# Mutating an antibody Fv against a DsrE family protein

The target is a DsrE family protein from an unclassified Caproicibacterium: MHLQVVFHVDEPEKWGLLLRNLQNLLRSSDAAAAAIEVVANGPAVSFYKVGRTDAAEHLQSLSKAGVRFCACENALRGMKISPTELLPFVQTVPSGVLELIWCQNHGFAYLKP

The starting Fv, numbered sequentially along its heavy (H:) and light (L:) chains, is: VH: EVQLVESGGGLIQPGGSLRLSCAASGLTISRYHMHWVRQAPGKGLEWVSVLWYDGDTDYADSVKGRFTISRNNSKNTLYLQMNSLRAEDTAIYYCAREMNGALDSWGQGTLVTVSS VL: DIQMTQSPSSVSASVGDRVTITCRASQGIFRNLAWYQQKPGKAPQLLIYAAHYLQSGVPPRFSGSGSGTDFTLTITSLQPEDFASYYCQQDKGNQPATFGGGTKVEIK

Predicted complex (target, then binder):
């Protein structure tokens, strides 16, 4: 199985469940070839701020393993968060909604905790 | 405004050593993955090395064991120590900052010529 | 290492032409692909990241598409300032980054 999955999070309190689901996925023998992306919208983008989470080293190791962590630029503006305040491996996308649509149009399974 | 300025290039004999510097302004280099990329005269771009923001490093196979990427955070400067230089290392060397999975800021390069 | 095969190696074109450049990765890289423009004697400049997002300041006549292994850069109406060399690069983040061999776009 070749996994393509996008996780969507828009509530800050759901990050814990997302990361547990991601960890469970990565235990699968198919995970080494998986395309995995995480898109944060709304207030959930605040999780990506430097100093806001004790999970930063875990997120970095996942990023080095090929997981794309994305923040919606519209959400960042709405939360008054500068891209320079984000963990360095976090990528910004112009619109989280359009990124989620792109993924689903290209065969990504959509998972929202 | 982000600026990256390379220095330390020059003419060196095979087997010699050089250290390149990349002075940064408008960014704190320890916050980003930083890269060296080279371009031999008349040729394409060749990735050389990355220094991940956490201090980890990776190298192209062609330079492993001979080149060392490093930084001095108090000077906001990236380095490339090049040992056991060969003629095929002749190139313009660029430093670059990674953002959004791409090299969005580049220096203008410094020329290294390895020749007898 | 992931090899990037870029084609064509050169193309002669006129102002106003549509130019298409392709890049193929030796293994799947999802959308971890960037496009760069380089003018003679200058450093490269980023055009497109994540396969299809335009870098700030890049004119909309540039577009990128593709995912997985096959990627395309398109210039829809070539301008005089677009005569340059173009490079793709993968940066999947878990192995050495690599560049395509380049495409030189020349005036016809």
């Amino acid at each position: 199985m070749h996994l393509q999955v996008v996780f969507h999070v828009d509530e800050p309190e759901k990050w814990g469940l997302l990361l547990r689901n991601l960890q469970n996925l990565l235990r699968s023998s198919d995970a080494a070839a998986a395309a995995i992306e995480v898109v944060a919208n709304g207030p959930a983008v605040s999780f990506y701020k430097v100093g806001r989470t004790d999970a930063a080293e875990h997120l970095q190791s996942l990023s080095k393993a090929g997981v794309r962590f994305c923040a919606c630029e519209n959400a960042l503006r709405g939360m008054k968060i500068s891209p320079t305040e984000l963990l360095p491996f976090v990528q910004t996308v112009p619109s989280g909604v359009l990124e989620l649509i792109w993924c689903q149009n290209h065969g990504f399974a959509y998972l929202k905790p | 405004e982000v600026q990256l300025v390379e220095s330390g290039g020059g003419l060196i004999q095979p087997g010699g050593s050089l250290r390149l510097s990349c002075a940064a302004s408008g960014l704190t280099i320890s916050r980003y993955h930083m890269h060296w990329v080279r371009q031999a005269p008349g040729k394409g771009l060749e990735w050389v090395s990355v220094l991940w923001y956490d201090g980890d490093t990776d190298y192209a196979d062609s330079v492993k064991g001979r080149f060392t990427i490093s930084r001095n955070n108090s000077k906001n400067t990236l380095y490339l120590q090049m040992n056991s230089l060969r003629a095929e290392d002749t190139a313009i060397y660029y430093c670059a900052r990674e953002m959004n999975g791409a090299l969005d800021s580049w220096g203008q390069g410094t020329l290294v010529t390895v020749s007898s | 290492d992931i090899q990037m095969t870029q084609s064509p190696s050169s193309v002669s074109a006129s102002v106003g032409d549509r130019v298409t450049i392709t890049c193929r990765a030796s293994q799947g890289i999802f959308r971890n692909l960037a496009w760069y423009q380089q003018k003679p004697g200058k450093a490269p400049q980023l055009l497109i990241y994540a396969a299809h997002y335009l870098q700030s300041g890049v004119p909309p006549r540039f577009s990128g598409s593709g995912s997985g292994t096959d990627f395309t850069l398109t210039i829809t109406s070539l301008q005089p300032e677009d005569f340059a060399s173009y490079y793709c690069q993968q940066d999947k983040g878990n192995q050495p980054a690599t560049f395509g061999g380049g495409t030189k776009v020349e005036i016809k």

All structures and changes in binding here are computed predictions, not measurements.

## Design 1: H:R31F

H:Arg31 in CDR-H1 hydrogen-bonds to the backbone of target Thr84. With phenylalanine in its place, predicted affinity falls, and the starting Fv remains the current lead. No reliable pose emerges, but a likely cause is that the ring cannot donate that hydrogen bond.

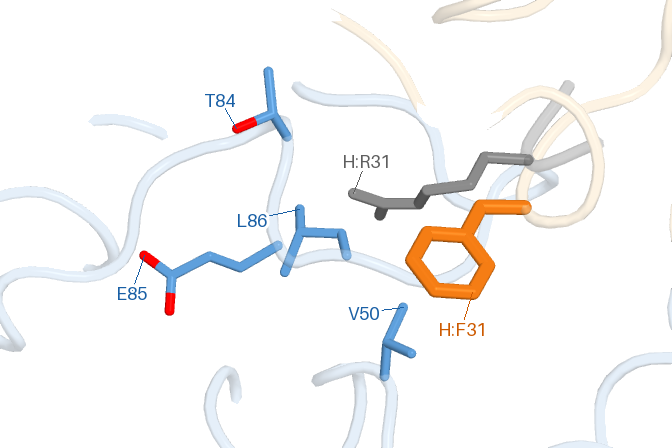
H:R31F near target Thr84 and Glu85, with the old side chain gray, the new one orange and target residues blue. Each close-up shows one of several predicted models, with close polar atoms joined by dashes; a bond that most other predictions lack is treated as absent in the text.

## Design 2: L:F30W

This mutation enlarges L:Phe30, a CDR-L1 residue resting on target Ala35. Predicted affinity holds about level, so the lead is unchanged. Tryptophan hydrogen-bonds to target Glu37 and lies against Trp102 and Phe108, and the contacts do not explain why that brings no gain.

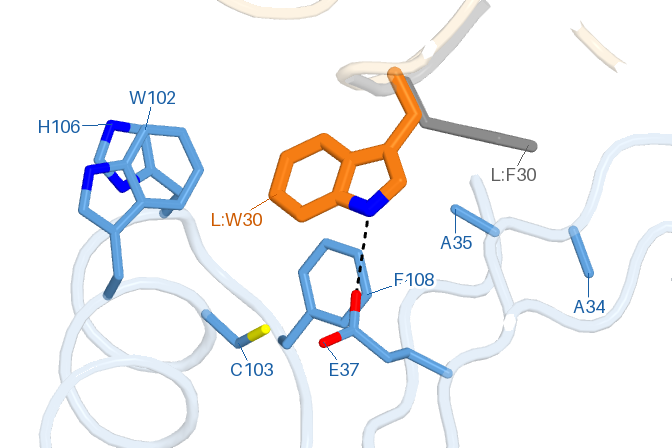
L:F30W with target Ala35, Glu37, Trp102 and Phe108.

## Design 3: H:R31K

Lysine replaces H:Arg31, the partner of the target's Thr84 backbone. There is little change in predicted affinity, and arginine stays. Lysine only grazes target Thr84 and Pro88, so the hydrogen bond itself looks dispensable. A flexible, positively charged side chain may be enough.

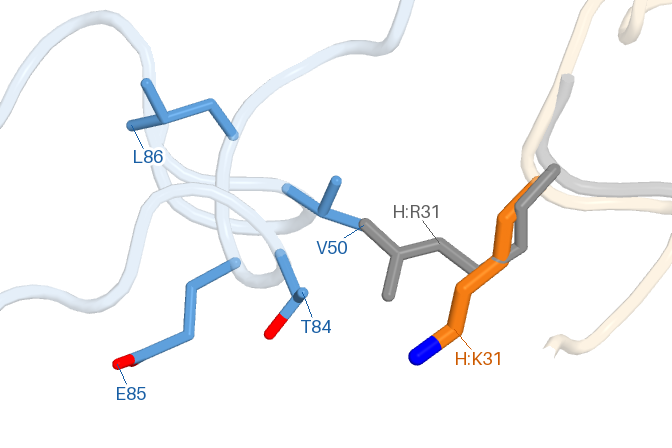
H:R31K beside target Thr84, Glu85 and Leu86.

## Design 4: H:Y53L

H:Tyr53 in CDR-H2 sits against target Gln60, Pro88 and Phe89 and hydrogen-bonds to Gln60. Changing it to leucine makes predicted affinity fall sharply, so the lead keeps tyrosine. The new pose is uncertain, but leucine probably lacks the reach and flat face to cover this patch.

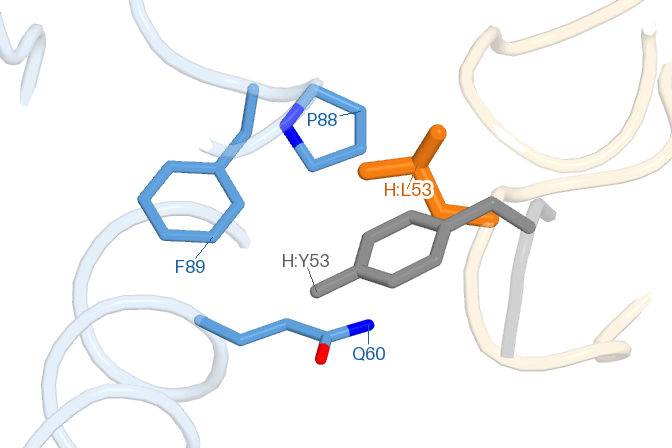
H:Y53L with target Gln60, Pro88 and Phe89.

## Design 5: L:Y53K

In CDR-L2, L:Tyr53 covers target Val93 and Pro94 and hydrogen-bonds to Glu99. Lysine here brings a large fall in predicted affinity and is dropped. There is no dependable structure to inspect, though a charge complementary to Glu99 seems a poor substitute for a ring over the nonpolar pair.

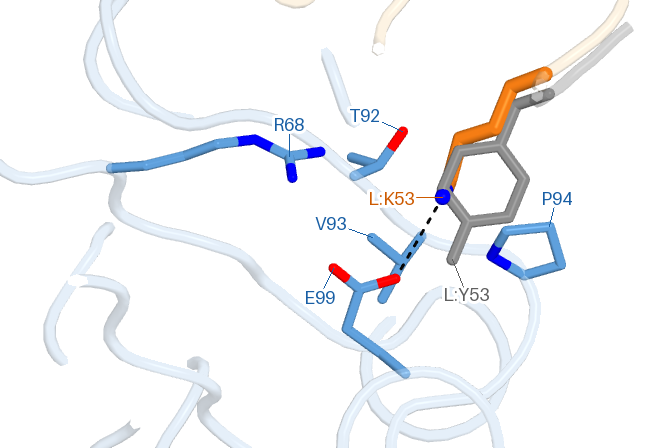
L:Y53K near target Val93, Pro94 and Glu99.

## Design 6: L:F30M

Methionine takes over from L:Phe30, next to target Ala35. Predicted affinity is essentially unchanged, and so is the lead. Methionine makes the same contact, suggesting that this small nonpolar touch does not need an aromatic ring.

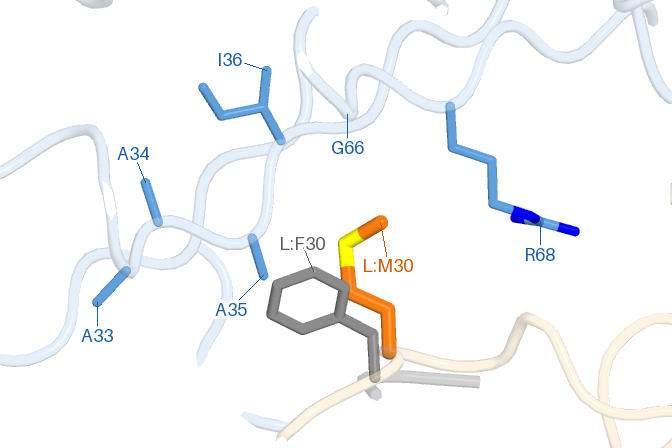
L:F30M near target Ala34, Ala35 and Arg68.

## Design 7: L:R31S

L:Arg31 in CDR-L1 forms salt bridges with target Glu37 and Glu99 and leans on Trp102, while lying close to the like-charged Arg68. When it becomes serine, predicted affinity falls steeply, and the mutation is discarded. The pose is unresolved. Plausibly, serine gives up the salt bridges and offers too little nonpolar surface in return.

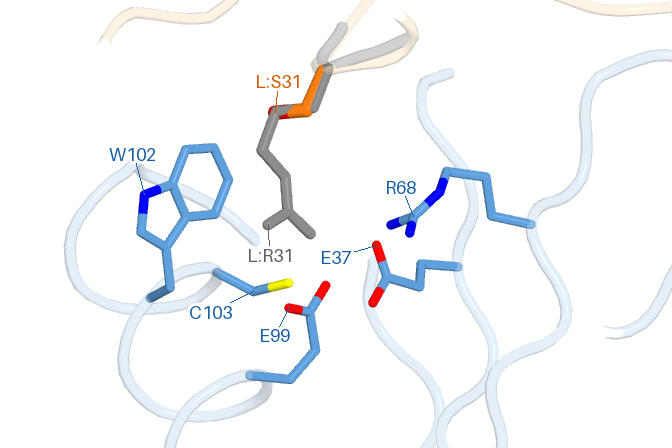
L:R31S laid onto the earlier design's pose, with target Glu37, Arg68, Glu99 and Trp102.

## Design 8: L:R31V

The same L:Arg31, set among target Glu37, Glu99, Arg68 and Trp102, now becomes valine. Predicted affinity rises, making this the current lead. Valine nestles against Arg68 and Trp102. Serine also removes the charge repulsion, so that relief cannot be the whole explanation. Compact nonpolar packing is probably what makes losing two salt bridges worthwhile.

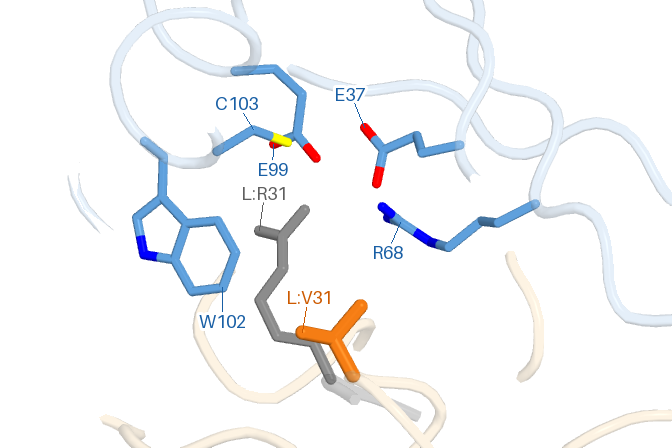
L:R31V with target Glu37, Arg68, Glu99 and Trp102.

## Design 9: L:Y53R

On the lead carrying L:R31V, arginine replaces L:Tyr53, which touches target Val93, Pro94 and Glu99 and hydrogen-bonds to the last. The result is a fall in predicted affinity, so tyrosine stays. No trustworthy pose is available, but as with lysine, positive charge apparently cannot make up for the ring.

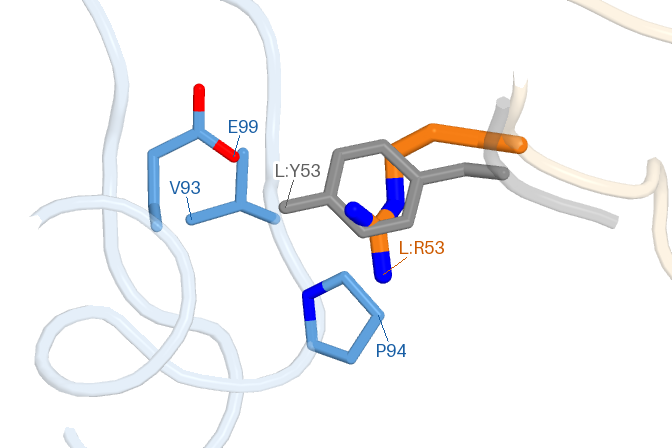
L:Y53R beside target Val93, Pro94 and Glu99.

## Design 10: L:F30W

With L:Val31 next door, L:Phe30 contacts target Ala35, Glu37, Arg68 and Phe108. Tryptophan is introduced on this background. Predicted affinity rises, and the current lead now carries both mutations.

The indole hydrogen-bonds to target Glu37 and spreads across Ala35, Trp102, Cys103, His106 and Phe108, while H:Trp52 picks up contact with target Lys64. This mutation is neutral in design 2, and the only sequence difference is L:R31V. Removing that arginine may free Glu37 and the space around Trp102 for the larger ring.

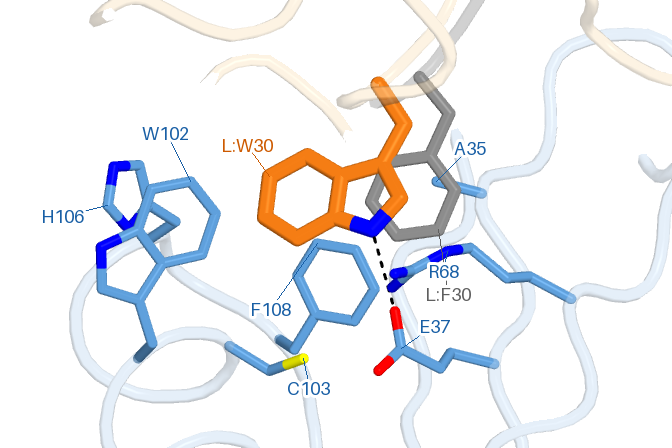
L:F30W among target Glu37, Trp102, Cys103, His106 and Phe108.

## Design 11: H:N100I

H:Asn100 in CDR-H3 hydrogen-bonds to the backbone of target Thr92. Predicted affinity falls with isoleucine, which is not kept. It merely brushes target Val90, Gln91 and Thr92. The available backbone of this strand likely needs a polar partner, a role no hydrocarbon side chain can fill.

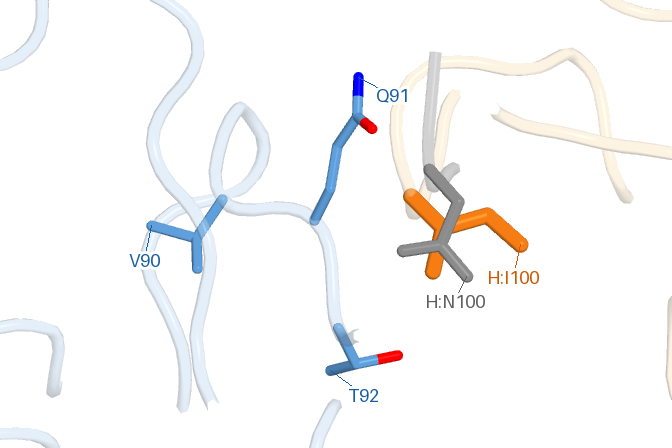
H:N100I alongside target Val90, Gln91 and Thr92.

## Design 12: H:Y53M

Here methionine replaces H:Tyr53, which spans target Gln60, Pro88 and Phe89. Predicted affinity falls, leaving the lead as it is. Of those three contacts, only Pro88 remains. H:Asp54 gains a hydrogen bond to Gln60, but L:Asn94 loses touch with target Ala65. Together with leucine, this points to a need for the ring's breadth.

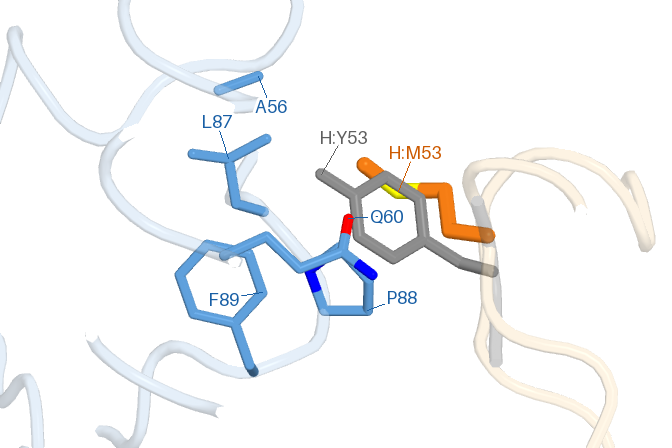
H:Y53M with target Gln60, Pro88 and Phe89.

## Design 13: L:N94W

L:Asn94 in CDR-L3 rests against target Ala65 and Gly66. On changing it to tryptophan, predicted affinity rises sharply, and L:N94W joins the current lead.

The new side chain reaches target Gln60, Ser63, Lys64 and Phe89 and hydrogen-bonds to Ser63. H:Tyr53 and H:Asp54 both gain hydrogen bonds to Gln60, although H:Trp52 leaves Lys64 and L:Trp30 leaves Ala35. The indole probably fills space between the target's helix and its Phe89 loop, and it may steady CDR-H2 as well.

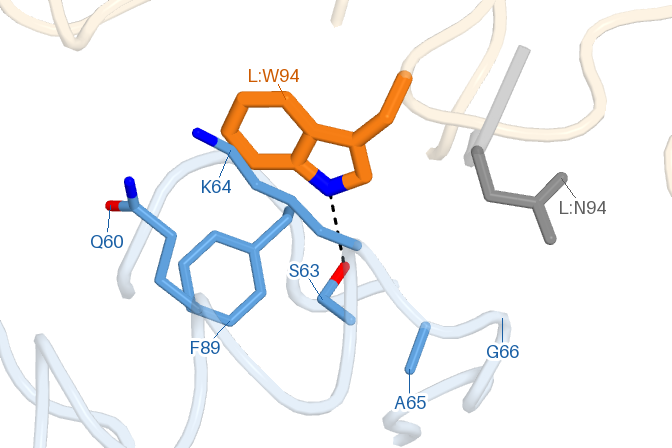
L:N94W with target Gln60, Ser63, Lys64 and Phe89.

## Design 14: L:A50E

L:Ala50 in CDR-L2 only just reaches target Arg68 and Gln91. Glutamate in its place causes a steep fall in predicted affinity, so alanine is retained. The glutamate does contact both residues and forms a salt bridge with Arg68. However, L:Trp30 trades target Cys103 and His106 for Ala35, and H:Met99 loses target Thr84. Fitting in a larger, charged group seems to cost more than the salt bridge returns.

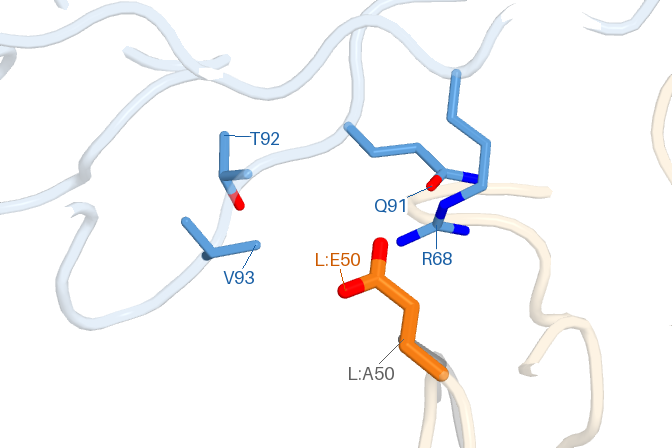
L:A50E near target Arg68 and Gln91.

## Design 15: L:Y49H

The framework residue L:Tyr49, which skims target Glu73, Thr92 and Pro94, becomes histidine. Predicted affinity hardly moves, and the lead stands. Histidine keeps only a faint contact with Thr92, so neither ring appears to contribute much.

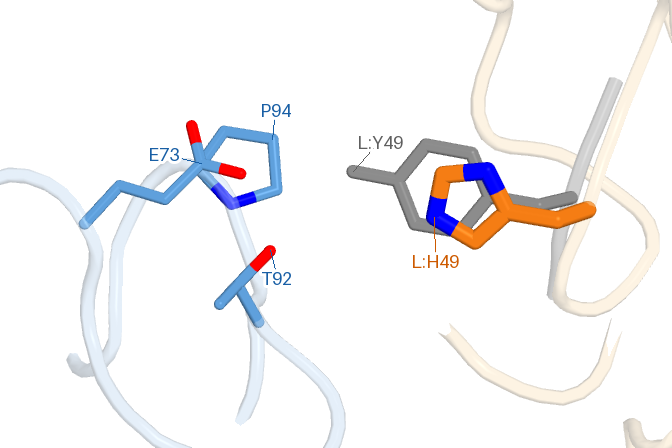
L:Y49H with target Glu73, Thr92 and Pro94.

## Design 16: L:Y53G

Glycine removes the side chain of L:Tyr53, which lies over target Val93 and Pro94 and bonds to Glu99. Predicted affinity falls a long way, and the lead keeps tyrosine. Glycine makes no lasting contact, and L:Trp30 loses its hydrogen bond to target Glu37 along with its hold on Cys103 and His106. The tyrosine may therefore also help seat CDR-L1.

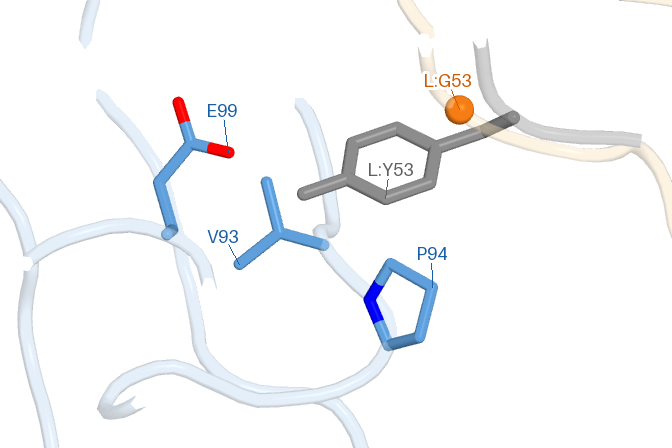
L:Y53G beside target Val93, Pro94 and Glu99.

## Design 17: L:V31L

L:Val31, tucked against target Arg68 and Trp102, is lengthened to leucine. A fall in predicted affinity follows, so valine remains. Leucine keeps Trp102 but loses Arg68. Meanwhile, L:Trp30 exchanges target His106 for Ala35, and H:Met99 parts from target Thr84. The site seems to select for size and branching as well as hydrophobicity.

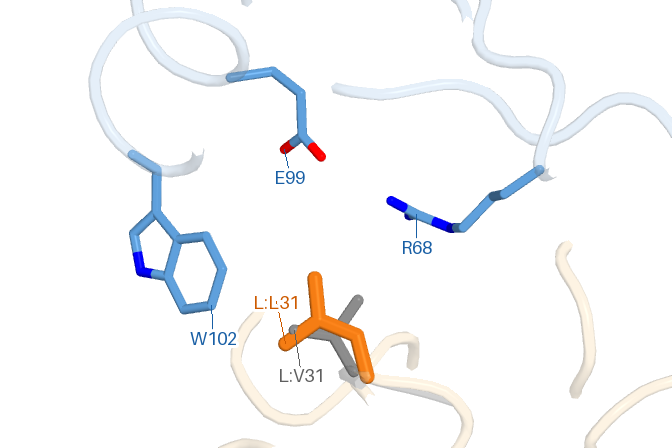
L:V31L with target Arg68, Glu99 and Trp102.

## Design 18: L:W94E

Glutamate replaces L:Trp94, which engages target Gln60, Ser63, Lys64 and Phe89. Predicted affinity falls heavily, and tryptophan stays. Glutamate contacts only Lys64, with a backbone-to-backbone hydrogen bond but no salt bridge. H:Tyr53 and H:Asp54 lose their hydrogen bonds to Gln60. This undoes much of what appears in design 13, supporting the idea that the indole organizes this corner of the interface.

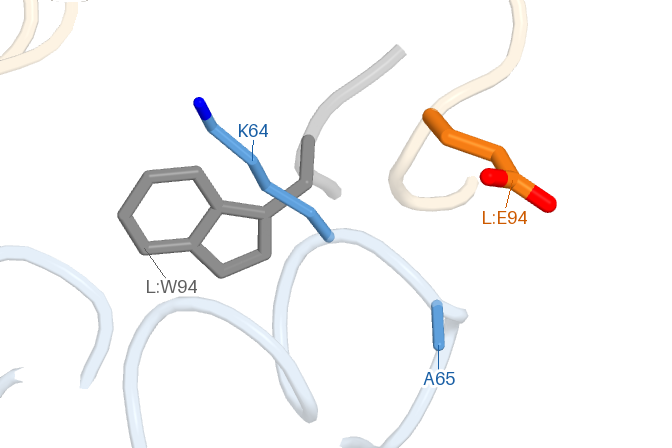
L:W94E near target Lys64 and Ala65, with the old binder laid onto the new pose.

## The final design: L:F30W, L:R31V and L:N94W

Design 13 is the best overall, with a confidently modelled interface and predicted affinity far above that of the starting Fv.

Its sequence is: VH: EVQLVESGGGLIQPGGSLRLSCAASGLTISRYHMHWVRQAPGKGLEWVSVLWYDGDTDYADSVKGRFTISRNNSKNTLYLQMNSLRAEDTAIYYCAREMNGALDSWGQGTLVTVSS VL: DIQMTQSPSSVSASVGDRVTITCRASQGIWVNLAWYQQKPGKAPQLLIYAAHYLQSGVPPRFSGSGSGTDFTLTITSLQPEDFASYYCQQDKGWQPATFGGGTKVEIK

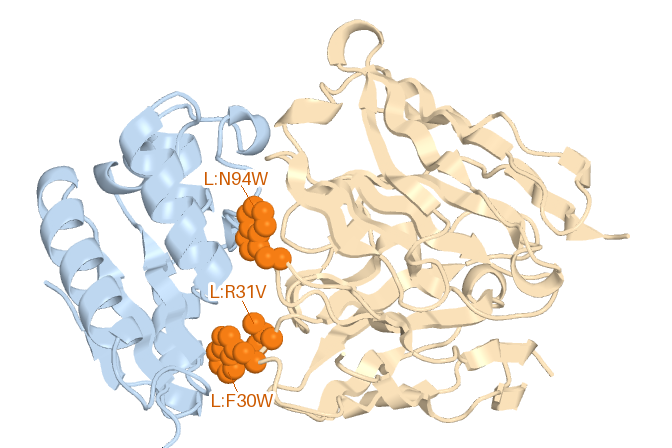
The final complex, with the target pale blue, the binder pale orange and the side chains from L:F30W, L:R31V and L:N94W as orange spheres.

## What this target wants from a binder

The predictions favor broad aromatic side chains on three target patches. Around Gln60 and Phe89, they favor L:Trp94 and H:Tyr53. Over Val93 and Pro94, they favor L:Tyr53, and around Trp102, His106 and Phe108, they favor L:Trp30. Each of these rings combines packing with a hydrogen bond. The gain from L:Trp30 appears with compact L:Val31 beside it, and not with the original arginine.

Among the polar positions, the predictions favor a hydrogen-bonding residue such as H:Asn100 at target Thr92, and either arginine or lysine at H:31. H:Asp54 and H:Asp56 form modelled salt bridges with target Lys64, though no mutation tests their importance.

The predictions argue against replacing H:Tyr53, L:Tyr53 or L:Trp94 with the nonaromatic residues tried, and against serine or leucine at L:31, phenylalanine at H:31 and isoleucine at H:100. They also discourage adding a charge simply because the target has an opposite one nearby, since predicted affinity falls when that happens at L:50, L:53 and L:94.